Antibody mutations at the surface of an Archangium carrier domain

The target was a carrier domain-containing protein from Archangium, possibly just one domain of it. The site lay toward its C-terminal end, where helices and loops placed charged and polar side chains beside a hydrophobic patch.

Target sequence: MSARSTEDIQRWLVERVAGFLELTPTDIDVRAPFQHYGLDSMEQLRVIGELETWLQRELDETLLRQYPTIESVAAFLSKAA

Starting antibody Fv: VH: QVQLVQSGAEVKKPGSSVKVSCKASGGTISKSRVSWVRQAPGQGLEWMGWIDPFFDYANYAQKFQGRVIITADESSNTAYMELNSLKSEDTAVYYCAKGDQVESGDKISPPNLDFEIWGQGTMVTVSS VL: DIVLTQTPLSLPVSLGDQASISCRSSQSLLDSKGNNYLHWYLQKPGQSPKLLIYKGSNRASGVPDRFSGSGSGTDFTLKISRVEAEDLGVYFCSQTLFGSPYTFGAGTKLELK

All structures and binding effects described here were computed, and none was measured at the bench. Antibody residues carry H: or L: for the heavy or light chain and are numbered sequentially along each; target residues have no prefix.

In the starting model, CDR-H3 lay along the Arg57 to Asp60 loop, CDR-H2 covered the patch around Tyr67 and Phe76, and the light chain gathered around Glu61, Arg65 and Gln66. Each step mutated the incumbent, the best design so far, and was compared with it.

Step 1, L:Phe98Pro, was predicted to weaken binding. The CDR-L3 phenylalanine had rested against Arg65, and the variant could not be placed reliably. In this setting the loop may have depended on that ring or adapted poorly to proline.

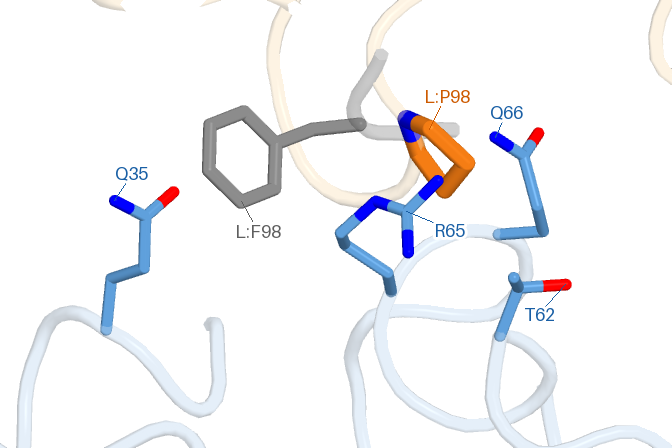
L:Phe98Pro laid onto the earlier pose, with the old side chain gray, the new one orange, and target Thr62, Arg65 and Gln66 blue. Throughout, dashed lines are the polar contacts of just the one model drawn; a bond that most other predictions lack is treated as absent in the text.

Step 2, H:Ile108Tyr, gave a poorer predicted binder. This CDR-H3 isoleucine had nestled among Arg57, Leu59, Phe76, Ala80 and Ala81, while its backbone hydrogen-bonded to those of Glu58 and Asp60. The tyrosine's position was uncertain, but its larger, polar-tipped ring plausibly fitted this mostly nonpolar space badly.

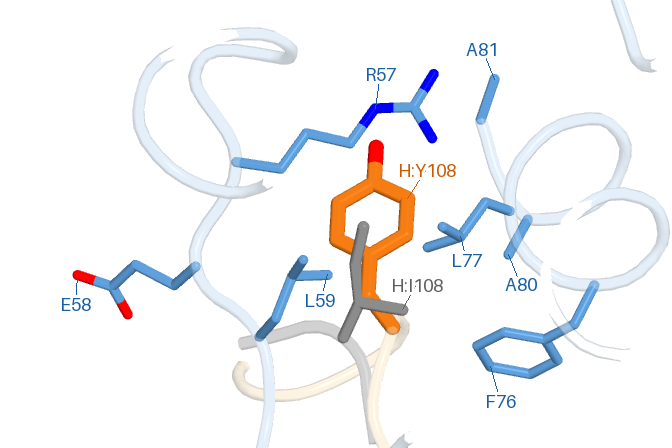
H:Ile108Tyr among target Arg57, Leu59, Phe76 and Ala80.

In step 3, H:Pro110Asp/L:Gly99Arg scored below the incumbent. The CDR-H3 proline had lain against Asp60, Leu63 and Gln66, and the CDR-L3 glycine had shared a backbone hydrogen bond with Arg65. No dependable pose emerged. Both mutations risked bringing like charges together, although their effects could not be separated.

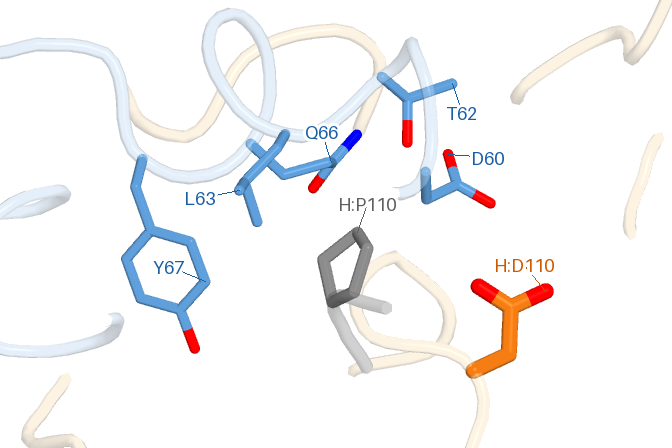
H:Pro110Asp superposed on the earlier pose near target Asp60, Leu63 and Gln66.

Step 4, H:Lys107Val, left predicted binding about the same and was not kept. Valine touched Glu58, Leu59 and Asp60 just as the CDR-H3 lysine had. Despite the acidic neighbours, the positive charge apparently contributed little.

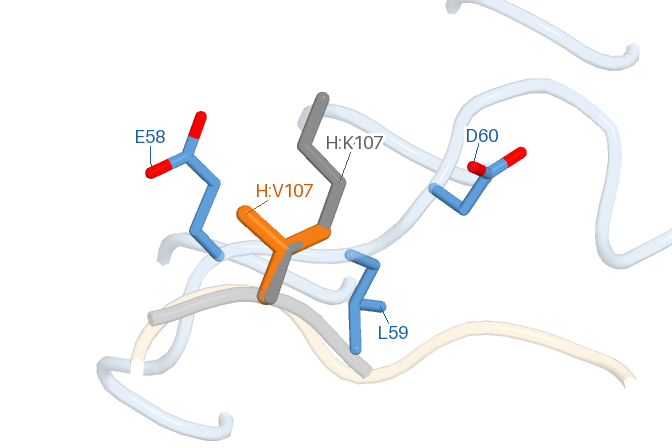
H:Lys107Val beside target Glu58, Leu59 and Asp60.

Step 5, L:Lys33Ser, was predicted to strengthen binding and became the incumbent. The CDR-L1 lysine had formed a salt bridge with Asp60 and leaned on Glu61, whereas serine hydrogen-bonded to Glu61. Perhaps the salt bridge had not repaid the cost of ordering and desolvating a long charged side chain.

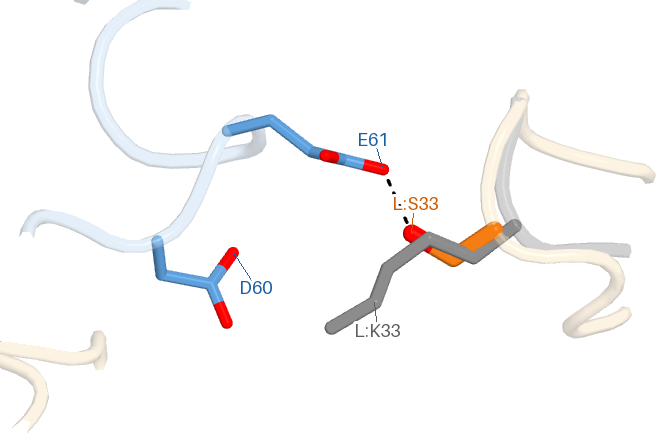
L:Lys33Ser with target Asp60 and Glu61.

With L:Asp31Phe in step 6, predicted binding was far weaker. The CDR-L1 aspartate had lain against Arg65 and formed a salt bridge with it. The variant had no trustworthy placement, but phenylalanine could not have supplied that charge pairing and may also have crowded the site.

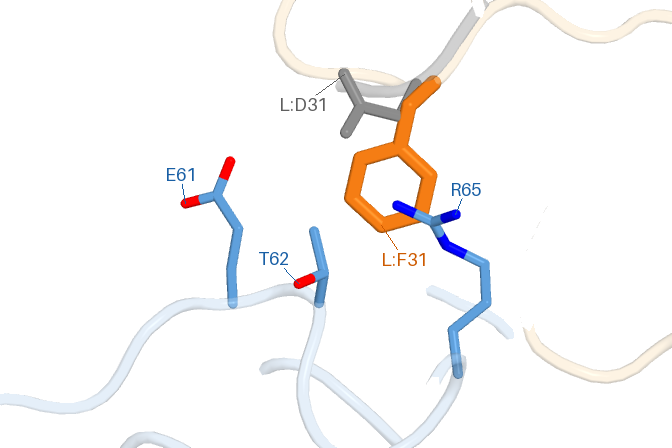
L:Asp31Phe overlaid on the earlier pose near target Glu61, Thr62 and Arg65.

Step 7 tried L:Phe98Pro with L:Ser33 now present, and it scored far below the incumbent. The ring against Arg65 was again removed, and the binding mode was unresolved. The serine in CDR-L1 evidently did not compensate.

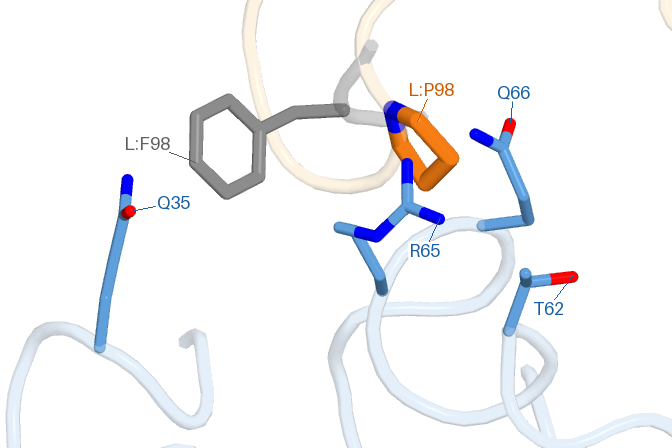
L:Phe98Pro placed on the earlier pose beside target Thr62, Arg65 and Gln66.

Step 8, H:Lys107Val/L:Ser32Thr, produced a poorer predicted binder. The lysine had run alongside Glu58 to Asp60 and the CDR-L1 serine had only grazed Glu61; the new contacts were uncertain. Because valine alone had been neutral, suspicion fell on threonine's branched side chain, though threonine was never tested alone and the incumbent had since changed.

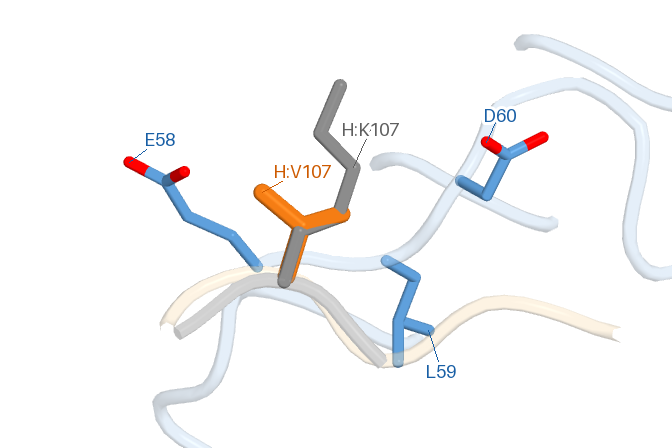
H:Lys107Val with the target's Glu58, Leu59 and Asp60.

Step 9, L:Ser33Lys/L:Gly99Gln, was predicted to weaken binding greatly. It removed the serine that hydrogen-bonded to Glu61 and added a side chain where the backbone met Arg65, leaving no credible pose. Undoing step 5 probably cost something, and the glutamine may have added to the loss.

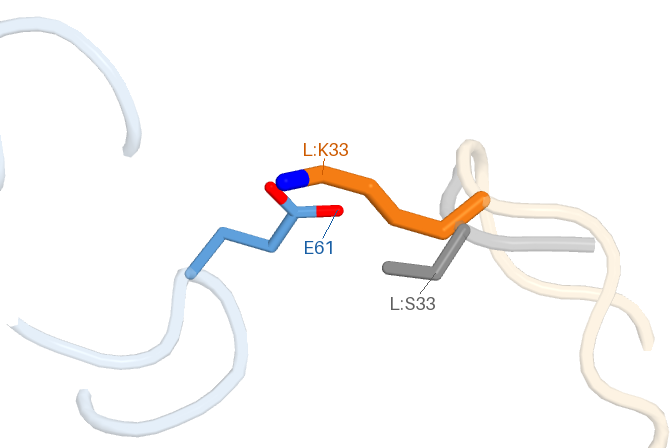
L:Ser33Lys laid onto the earlier pose next to target Glu61.

In step 10, L:Gly99Tyr was predicted to bind far worse. The glycine's backbone bond to Arg65 could not be confirmed in the poorly placed variant. Together with the arginine and glutamine combinations, this single mutation suggested that the close approach left little room, or required a backbone conformation easiest for glycine.

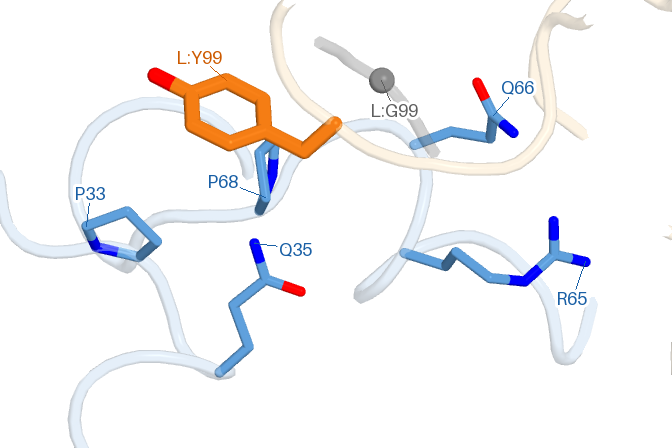
L:Gly99Tyr superposed on the earlier pose near target Arg65, Gln66 and Pro68.

Step 11, H:Arg33Lys/L:Tyr37Gln, yielded a much poorer predicted binder. The CDR-H1 arginine had hydrogen-bonded to the Gln66 backbone and rested on Tyr67, while the CDR-L1 tyrosine had brushed Thr62 and Arg65. Neither replacement could be located with confidence. Losing the flat guanidinium group, the aromatic ring or both could have been responsible.

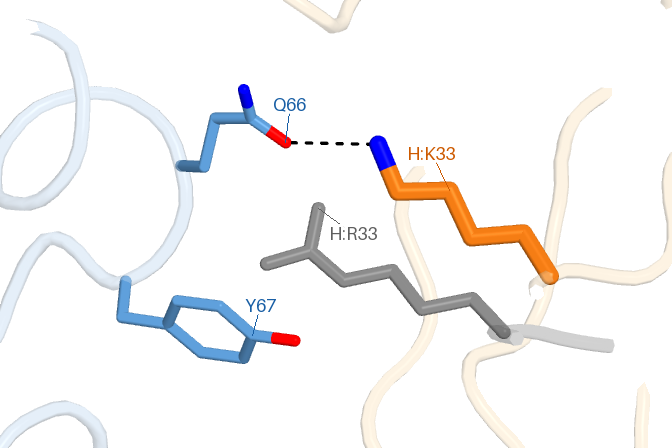
H:Arg33Lys beside target Gln66 and Tyr67.

Predicted binding was much weaker after step 12, L:Asp31Glu. Glutamate preserved the charge that had paired with Arg65, yet gave no reliable complex. Read with the phenylalanine result, this implied that the position needed aspartate's short reach, and that charge alone was insufficient.

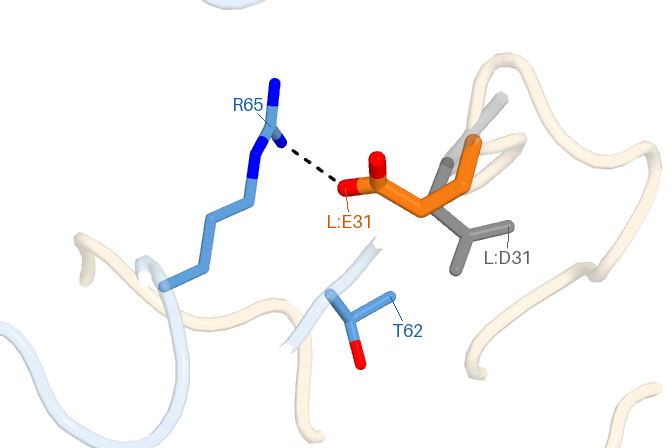
L:Asp31Glu near target Thr62 and Arg65.

Step 13, H:Trp50Ser, scored above the incumbent and was carried forward. Neither residue at this CDR-H2 position touched the target consistently, so direct contacts did not explain the gain. The pose shifted, however. H:Phe54 and H:Val102 reached Phe76 and L:Phe98 reached Gln66, while H:Phe55 left Phe76 and H:Arg33 lost its contacts with Tyr67 and the Gln66 backbone. Removing the bulky indole may have let the surrounding loops settle differently.

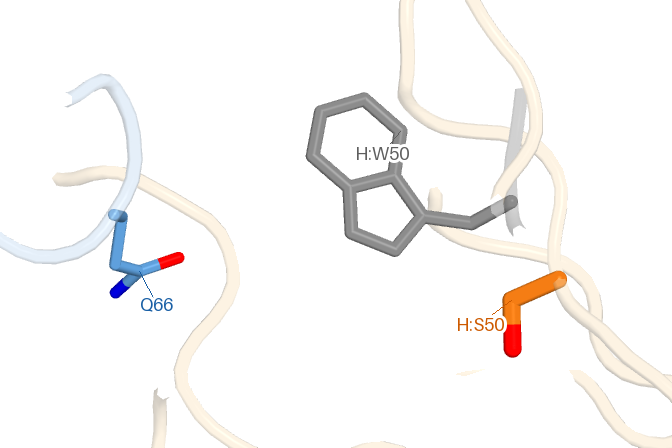
H:Trp50Ser shown with target Gln66.

Step 14, H:Asp52Glu/H:Phe55Ile, was predicted to bind far better and became the incumbent. Aspartate had simply rested against Tyr67; glutamate kept that contact and added a hydrogen bond. Phenylalanine by then had no consistent partner, whereas isoleucine fitted against Tyr67, Ala75, Phe76 and Lys79. Elsewhere H:Tyr57 gained contact with Ser72, H:Ile108 lost Ala80, and L:Ser33 lost its hydrogen bond to Glu61. A longer acid and a more compact hydrophobe seemingly restored, in the shifted pose, contacts that CDR-H2 had made at the start. Neither mutation could be credited alone.

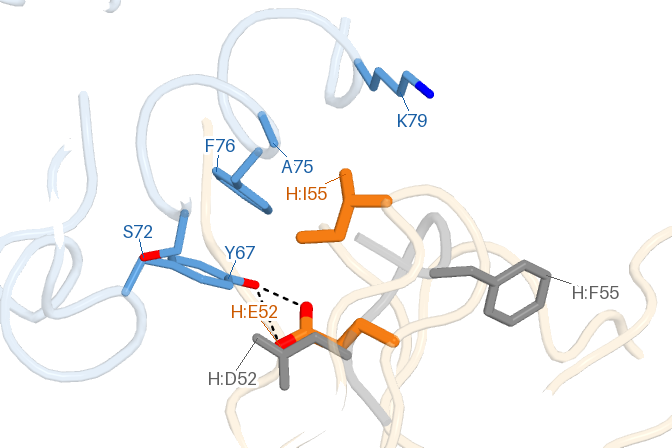
H:Asp52Glu/H:Phe55Ile, with the old binder laid onto the new pose, near target Tyr67, Ser72, Ala75, Phe76 and Lys79.

Step 15 returned to L:Phe98Pro, which scored about level with the incumbent and was not adopted. Phenylalanine had touched Thr62, Arg65 and Gln66, while proline reached only Thr62. Arg65 lost its salt bridge with L:Asp31 and its hydrogen bond with L:Ser32, and the H:Pro111 backbone lost its bond to Gln66. L:Ser32 bonded to Glu61 instead, and L:Asp31 came close to that like charge. These contacts did not explain the tolerance, though the remodelled heavy chain may have reduced reliance on this loop.

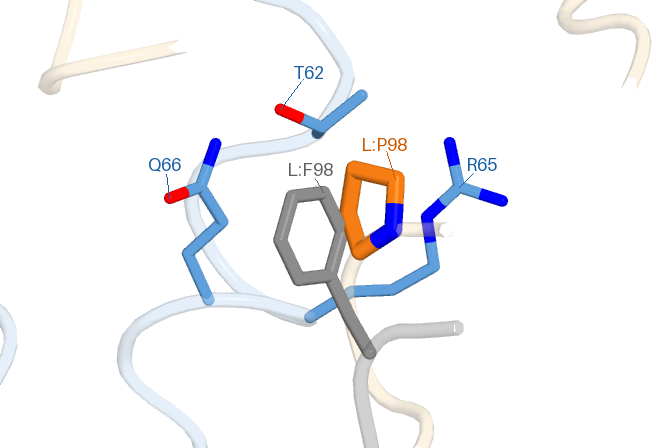
L:Phe98Pro alongside target Thr62, Arg65 and Gln66.

The best design was therefore that of step 14, carrying H:Trp50Ser/H:Asp52Glu/H:Phe55Ile/L:Lys33Ser. It was a far better predicted binder than the start, with an interface modelled at moderate confidence.

Final sequence: VH: QVQLVQSGAEVKKPGSSVKVSCKASGGTISKSRVSWVRQAPGQGLEWMGSIEPFIDYANYAQKFQGRVIITADESSNTAYMELNSLKSEDTAVYYCAKGDQVESGDKISPPNLDFEIWGQGTMVTVSS VL: DIVLTQTPLSLPVSLGDQASISCRSSQSLLDSSGNNYLHWYLQKPGQSPKLLIYKGSNRASGVPDRFSGSGSGTDFTLKISRVEAEDLGVYFCSQTLFGSPYTFGAGTKLELK

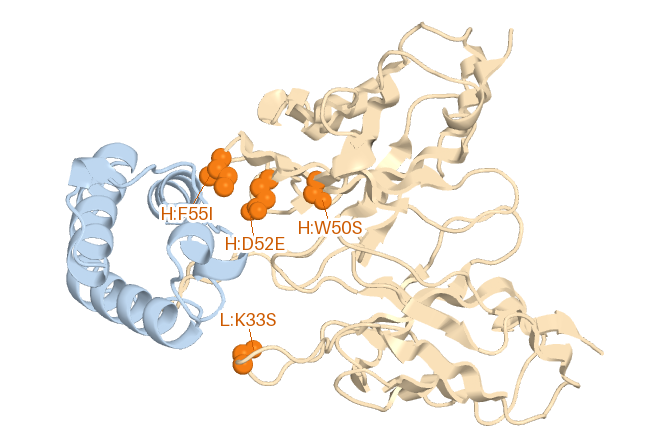
The final complex, with the target pale blue, the binder pale orange and side chains that differ from the start as orange spheres.

Overall, the predictions favored nonpolar cover over Tyr67, Ala75, Phe76 and Lys79, supplied by H:Ile55 and its aromatic neighbours H:Phe54 and H:Tyr57, together with H:Glu52 bonding to Tyr67 and a small residue at H:50. In CDR-H3, they favored H:Ile108 against Leu59 and Phe76, its backbone paired with the target loop, while H:Pro110 lay against Leu63 and Gln66. H:107 accepted lysine or valine, and H:Arg33 remained a hydrogen-bond partner for Gln66.

On the light chain they favored short side chains: aspartate at L:31 for Arg65, serine at L:33 beside Glu61, and glycine at L:99. They argued against tyrosine at H:108, bulk at L:99, and a longer acid or an aromatic ring at L:31. Proline at L:98 was tolerated only after the heavy chain had changed, and even then offered no predicted gain over phenylalanine.